Client: The target is the RelE/StbE replicon stabilization toxin: MRHSFEVSKSLEKEMEKLQKKNKRRFEALLSKMGEILDNPYHFKPLRHDMKGLRRVHIDKSFVLVFEIVEAENKVIFWDIAHHDDIYK
The starting nanobody, numbered sequentially along its chain, is: EVQLVESGGGLVQPGGSLTLSCAASGFTFYLFDMAWYRQAPGKKRELVAGITNGGSTKYMDSVKGRFTISRDNAKNSVYLQMNSLRAEDTAVYYCARTLWSPSGRVSFYHWGQGTLVTVSS

Predicted complex (target, then binder):
Amino acid sequence: MRHSFEVSKSLEKEMEKLQKKNKRRFEALLSKMGEILDNPYHFKPLRHDMKGLRRVHIDKSFVLVFEIVEAENKVIFWDIAHHDDIYK
Amino acid sequence: EVQLVESGGGLVQPGGSLTLSCAASGFTFYLFDMAWYRQAPGKKRELVAGITNGGSTKYMDSVKGRFTISRDNAKNSVYLQMNSLRAEDTAVYYCARTLWSPSGRVSFYHWGQGTLVTVSS
């Protein structure tokens, strides 16, 4: 059973910036998004939020935030942020 | 609100050609990889061709040299040029927004309605 995916508008905006300014990180983000879709439950939540948000490093500095919507077999990719900013 | 609309299917004789088109909307098209899949009656949906956001392409072995995938980021469109068509190419063809994993597997998660290609005498 495969999940569909959506990307938040804010993350799309960050992806446009990365594609222009940091292609290596952009490719790491795409690669990690694909890895998540192959096995979404492999990446457990680091803490409990009301939405069950999950976090995974795309490289040493940046973290991708996503959610699994079970009822729709869907992954929502919400945001990318610097490691120091996401754990506050 | 991702929408993918395929067109260009039809009935064609063996050895003939068709061009499939896919119009995309509801997302920032140039950021994502795209692919064509097909499904024949009684078979699993299979990857036919893929094209990355950077323009790199992949093809299943049986279509390599006969089919060409391309994209036009200005028109938010993906195309599949199919030449030297064979009876085994008969299927419903689906356009997909996708992402490739590091293992080379392609995740295919948004589908269009599909367009039927029938290759028959």

Consultant: Every structure and outcome here is predicted by a model, and none is measured.

Client: Would you expect the binder mutation S107Y to destabilise the complex?

Consultant: Yes, the complex is likely destabilised. In CDR3, S107 rests against target L37 and hydrogen-bonds to target D38. The tyrosine variant cannot be placed reliably, perhaps because this spot needs a small polar group.

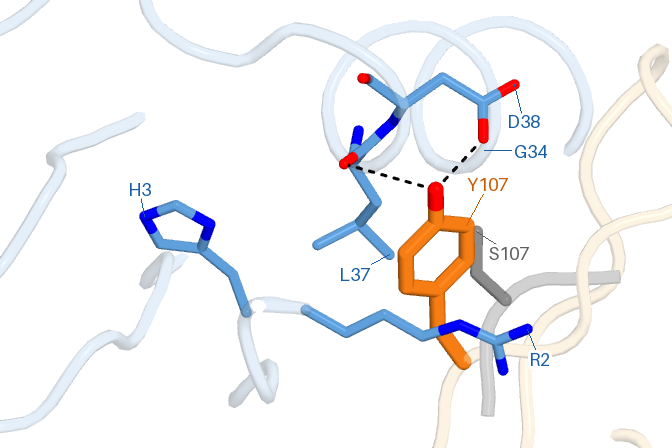
S107Y, with the old side chain gray, the new one orange, and target residues including L37 and D38 blue. Dashes in these pictures mark polar contacts in a single prediction; the text counts only contacts that most of the models share.

Client: Is P102R deleterious to binding?

Consultant: No, it is predicted to be neutral. Arginine keeps this CDR3 proline's contact with target S31 and adds a hydrogen bond there, while binder V106 gains a backbone bond to target R2. These bring no evident benefit, so proline stays.

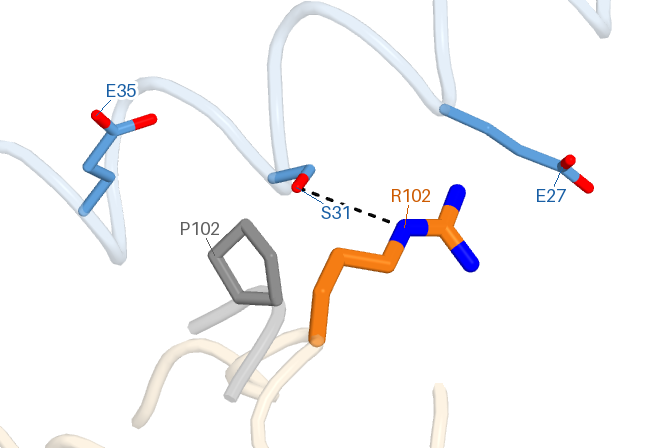
P102R beside target E27, S31 and E35.

Client: How's binding affected by L99Y?

Consultant: Very negatively, in the prediction. L99 in CDR3 lies against the target's hydrophobic F5 and M33. Tyrosine leaves the binding mode uncertain; its ring and hydroxyl may not fit that patch.

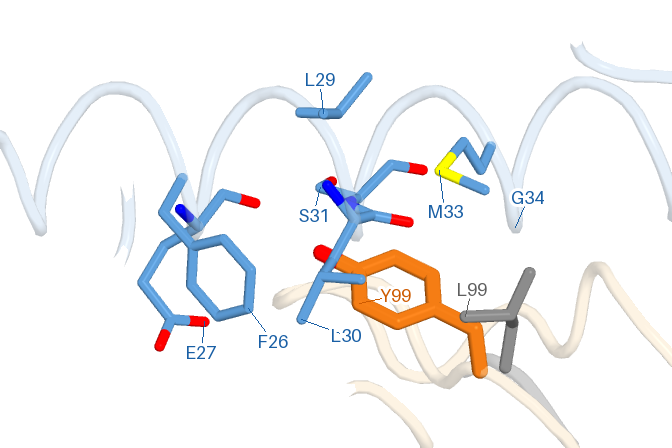
L99Y overlaid on the parent's pose, near target L30, M33 and G34.

Client: Does L31V disrupt association with the target?

Consultant: Yes, predicted association is severely disrupted. L31 in CDR1 nestles against target M15, E16 and F26. No dependable complex emerges with valine, which may be too short to reach across these helical residues.

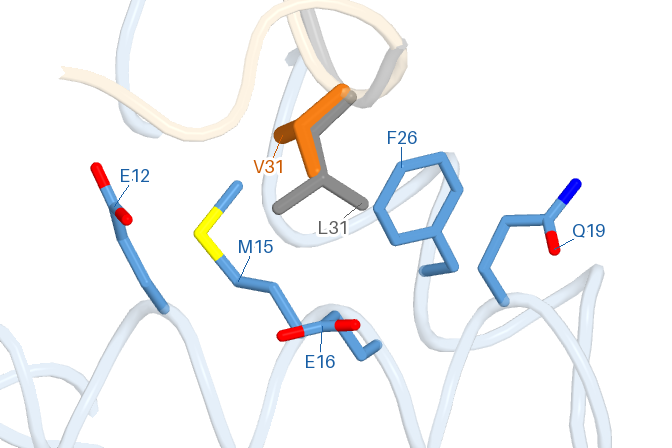
L31V overlaid on the parent's pose, near target M15, E16 and F26.

Client: Would you expect S107I to destabilise the complex?

Consultant: Yes, it is likely much less stable. The binder's placement becomes uncertain. Isoleucine might seem suited to target L37, but it cannot replace serine's hydrogen bond to target D38.

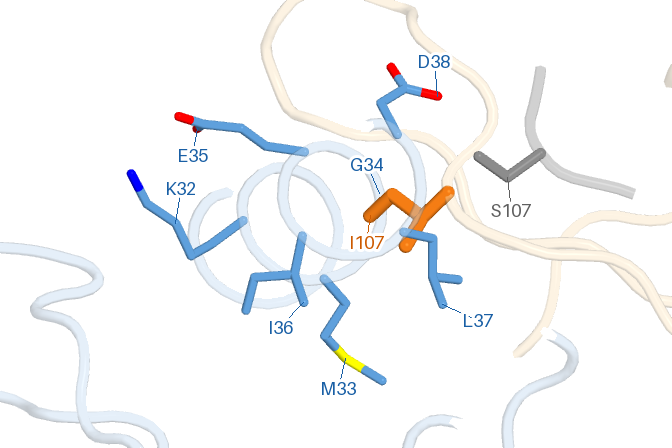
S107I overlaid on the parent's pose, near target L37 and D38.

Client: Is S107M deleterious to binding?

Consultant: Yes, it is predicted to be highly deleterious. Even flexible methionine gives no trustworthy arrangement, suggesting that serine's compactness and polarity suit this spot. Size alone cannot explain why tyrosine suffers less.

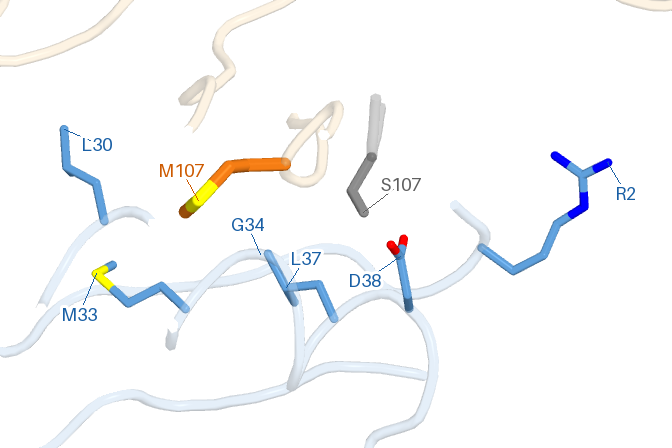
S107M beside target G34, L37 and D38.

Client: How's binding affected by Y109G?

Consultant: Positively, the model predicts, and this variant becomes the parent. Y109 in CDR3 contacts target R2, H3, S4, F5 and L37, whereas glycine only grazes S4 and F5. Binder Y30 and S107 also lose their hydrogen bonds to target E16 and D38, respectively. These losses don't explain the gain; possibly removing the ring lets the loop settle against the target's strand.

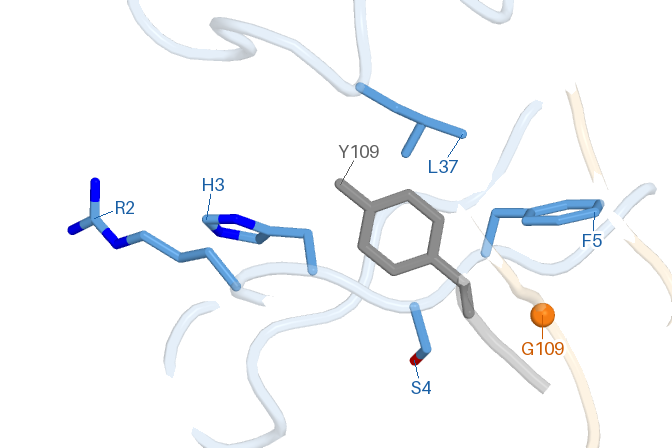
Y109G beside target R2, H3, S4, F5 and L37.

Client: Does L99I disrupt association?

Consultant: No, association is likely promoted, and the mutation is kept. Both isomers touch target F5, M33 and L37. Isoleucine branches closer to the backbone, which may fit the same hydrophobic patch more snugly.

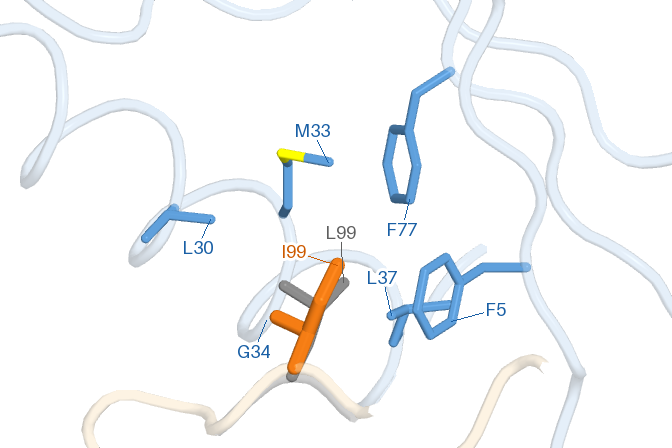
L99I beside target F5, M33 and L37.

Client: Would you expect L31R to destabilise the complex?

Consultant: Yes, I'd expect a large loss of stability. The parent's leucine meets target M15, E16, Q19 and F26, while the arginine variant has no convincing placement. A charge is probably unwelcome against methionine and phenylalanine, despite the nearby glutamate.

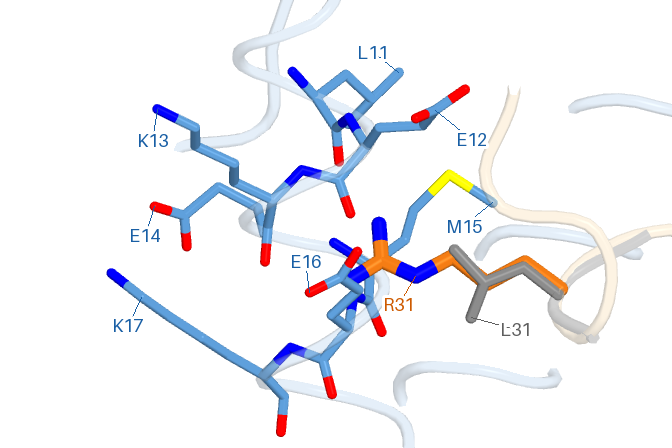
L31R overlaid on the parent's pose, near target E12, M15 and E16.

Client: Is F108V deleterious to binding?

Consultant: No, it is predicted to be advantageous, and it joins the parent. Either residue at this CDR3 position only skims target H3, S4 and F5, so the contacts leave the improvement unexplained.

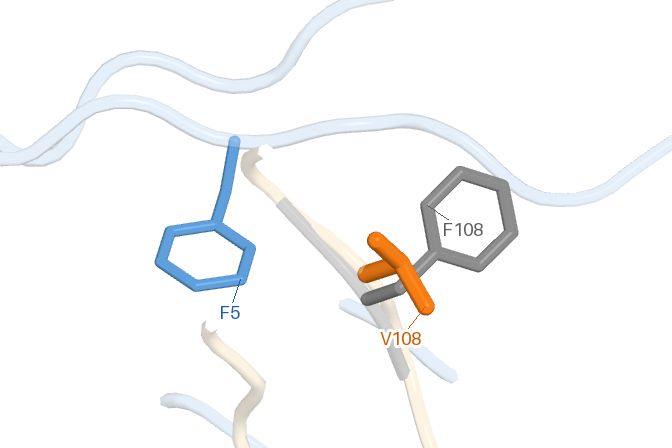
F108V beside target F5.

Client: How's binding affected by R105G?

Consultant: It isn't, really, in the prediction, so arginine stays. R105 in CDR3 forms a salt bridge with target D38 but also sits against the positively charged target R2. Glycine gives up both attraction and repulsion, which may cancel. Binder G26 also loses its backbone hydrogen bond to target K9.

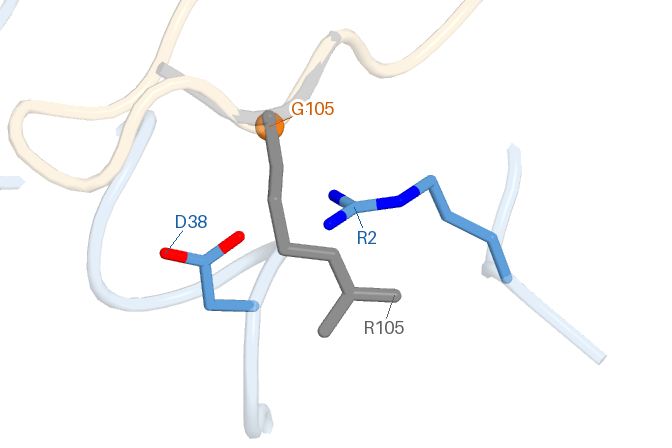
R105G beside target R2 and D38.

Client: Does L31Y disrupt association?

Consultant: Yes, modelled association is badly disrupted. Tyrosine keeps target Q19 and F26 but trades M15 and E16 for K23, E27 and L30. New contacts form elsewhere, yet binder G26 and T28 lose their hydrogen bonds to target K9 and E12. The larger ring seems to push CDR1 out of place.

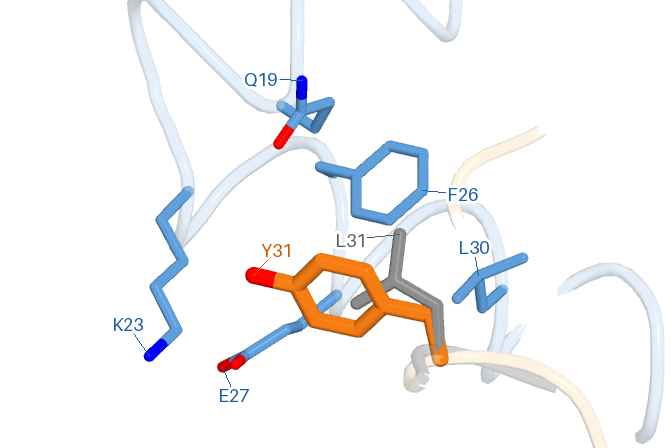
L31Y with the parent overlaid on the new pose, near target Q19, K23 and F26.

Client: Would you expect R97G to destabilise the complex?

Consultant: Yes, the complex is likely destabilised. R97 in CDR3 leans on target F5 and forms a salt bridge with target E12; glycine scarcely reaches F5. Binder R105 also loses its bridge to target D38, and binder H110 its contacts with target E6.

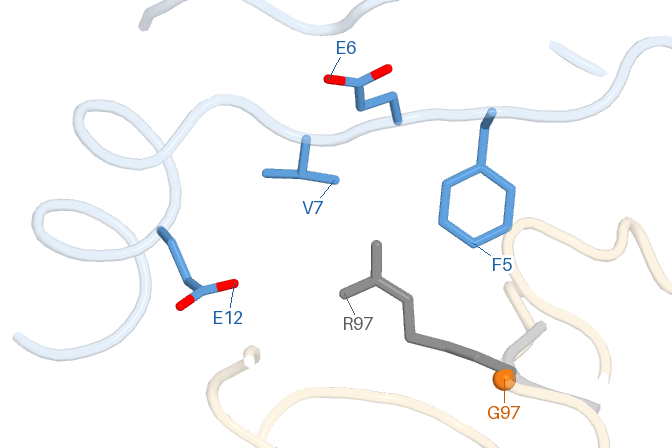
R97G beside target F5 and E12.

Client: Is R97K deleterious to binding?

Consultant: No, it is computed to be neutral, and the parent is unchanged. Lysine still lies against target F5, although the bridge to target E12 and binder H110's contacts with target E6 disappear. Set beside glycine, this suggests that a long side chain covering F5 matters more than the bridge.

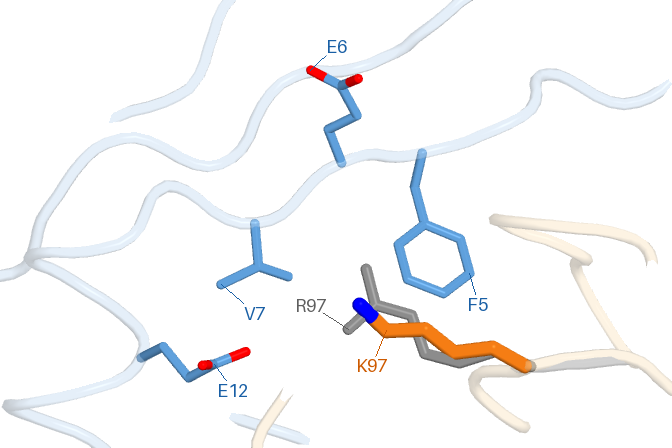
R97K beside target F5, E6 and E12.

Client: How's binding affected by G109R?

Consultant: Predicted binding falls sharply. Glycine just brushes target S4 and F5, and with arginine the model finds no reliable fit. There may be too little room beside that strand.

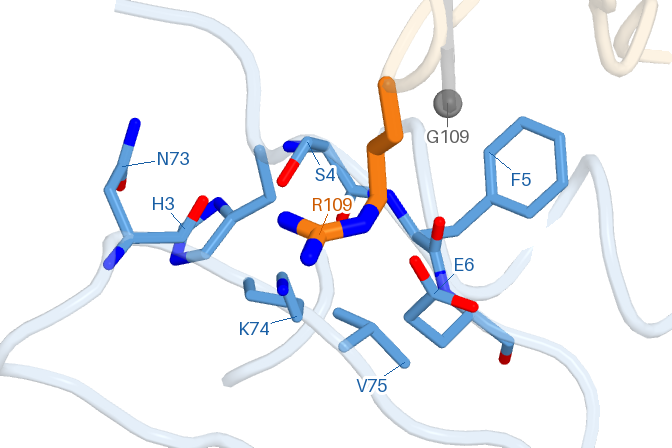
G109R overlaid on the parent's pose, near target S4 and F5.

Client: Does G109M disrupt association?

Consultant: Yes, association is expected to suffer greatly. Methionine makes fuller contact, with target F5, E6 and V7, but binder R97 comes off F5. The binder also loses G26's hydrogen bond to target K9 and R105's bridge to target D38. Bulk here apparently displaces more useful interactions.

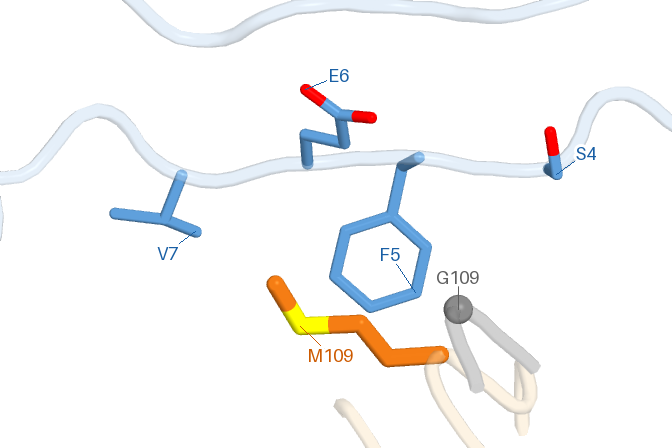
G109M beside target F5, E6 and V7.

Client: Which variant ranks highest overall?

Consultant: L99I/F108V/Y109G, predicted to be far better than the start, with a confidently modelled interface: EVQLVESGGGLVQPGGSLTLSCAASGFTFYLFDMAWYRQAPGKKRELVAGITNGGSTKYMDSVKGRFTISRDNAKNSVYLQMNSLRAEDTAVYYCARTIWSPSGRVSVGHWGQGTLVTVSS

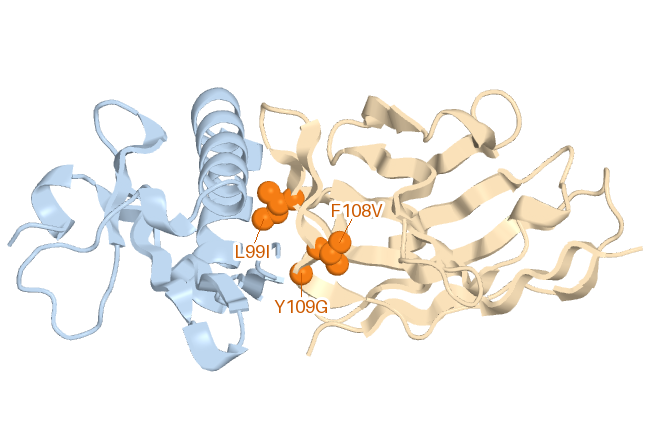
The whole complex, with the target pale blue, the binder pale orange and L99I/F108V/Y109G as orange spheres.

Client: What does this target want from a binder?

Consultant: The predictions favor two closely fitted aliphatic anchors: binder L31 against target M15 and F26, and binder I99 against target F5, M33 and L37. They also favor arginine or lysine at binder position 97 to cover target F5. Polar contacts surround these, from binder T28 to target E12 and E16, and from binder S101, S103 and R105 to target D38, though R105 appears dispensable.

Further along CDR3, the predictions favor small residues: serine at 107, valine at 108 and glycine at 109. They argue against tyrosine at either anchor, a shorter or positively charged residue at 31, and bulk at 107 or 109, even when it adds contacts.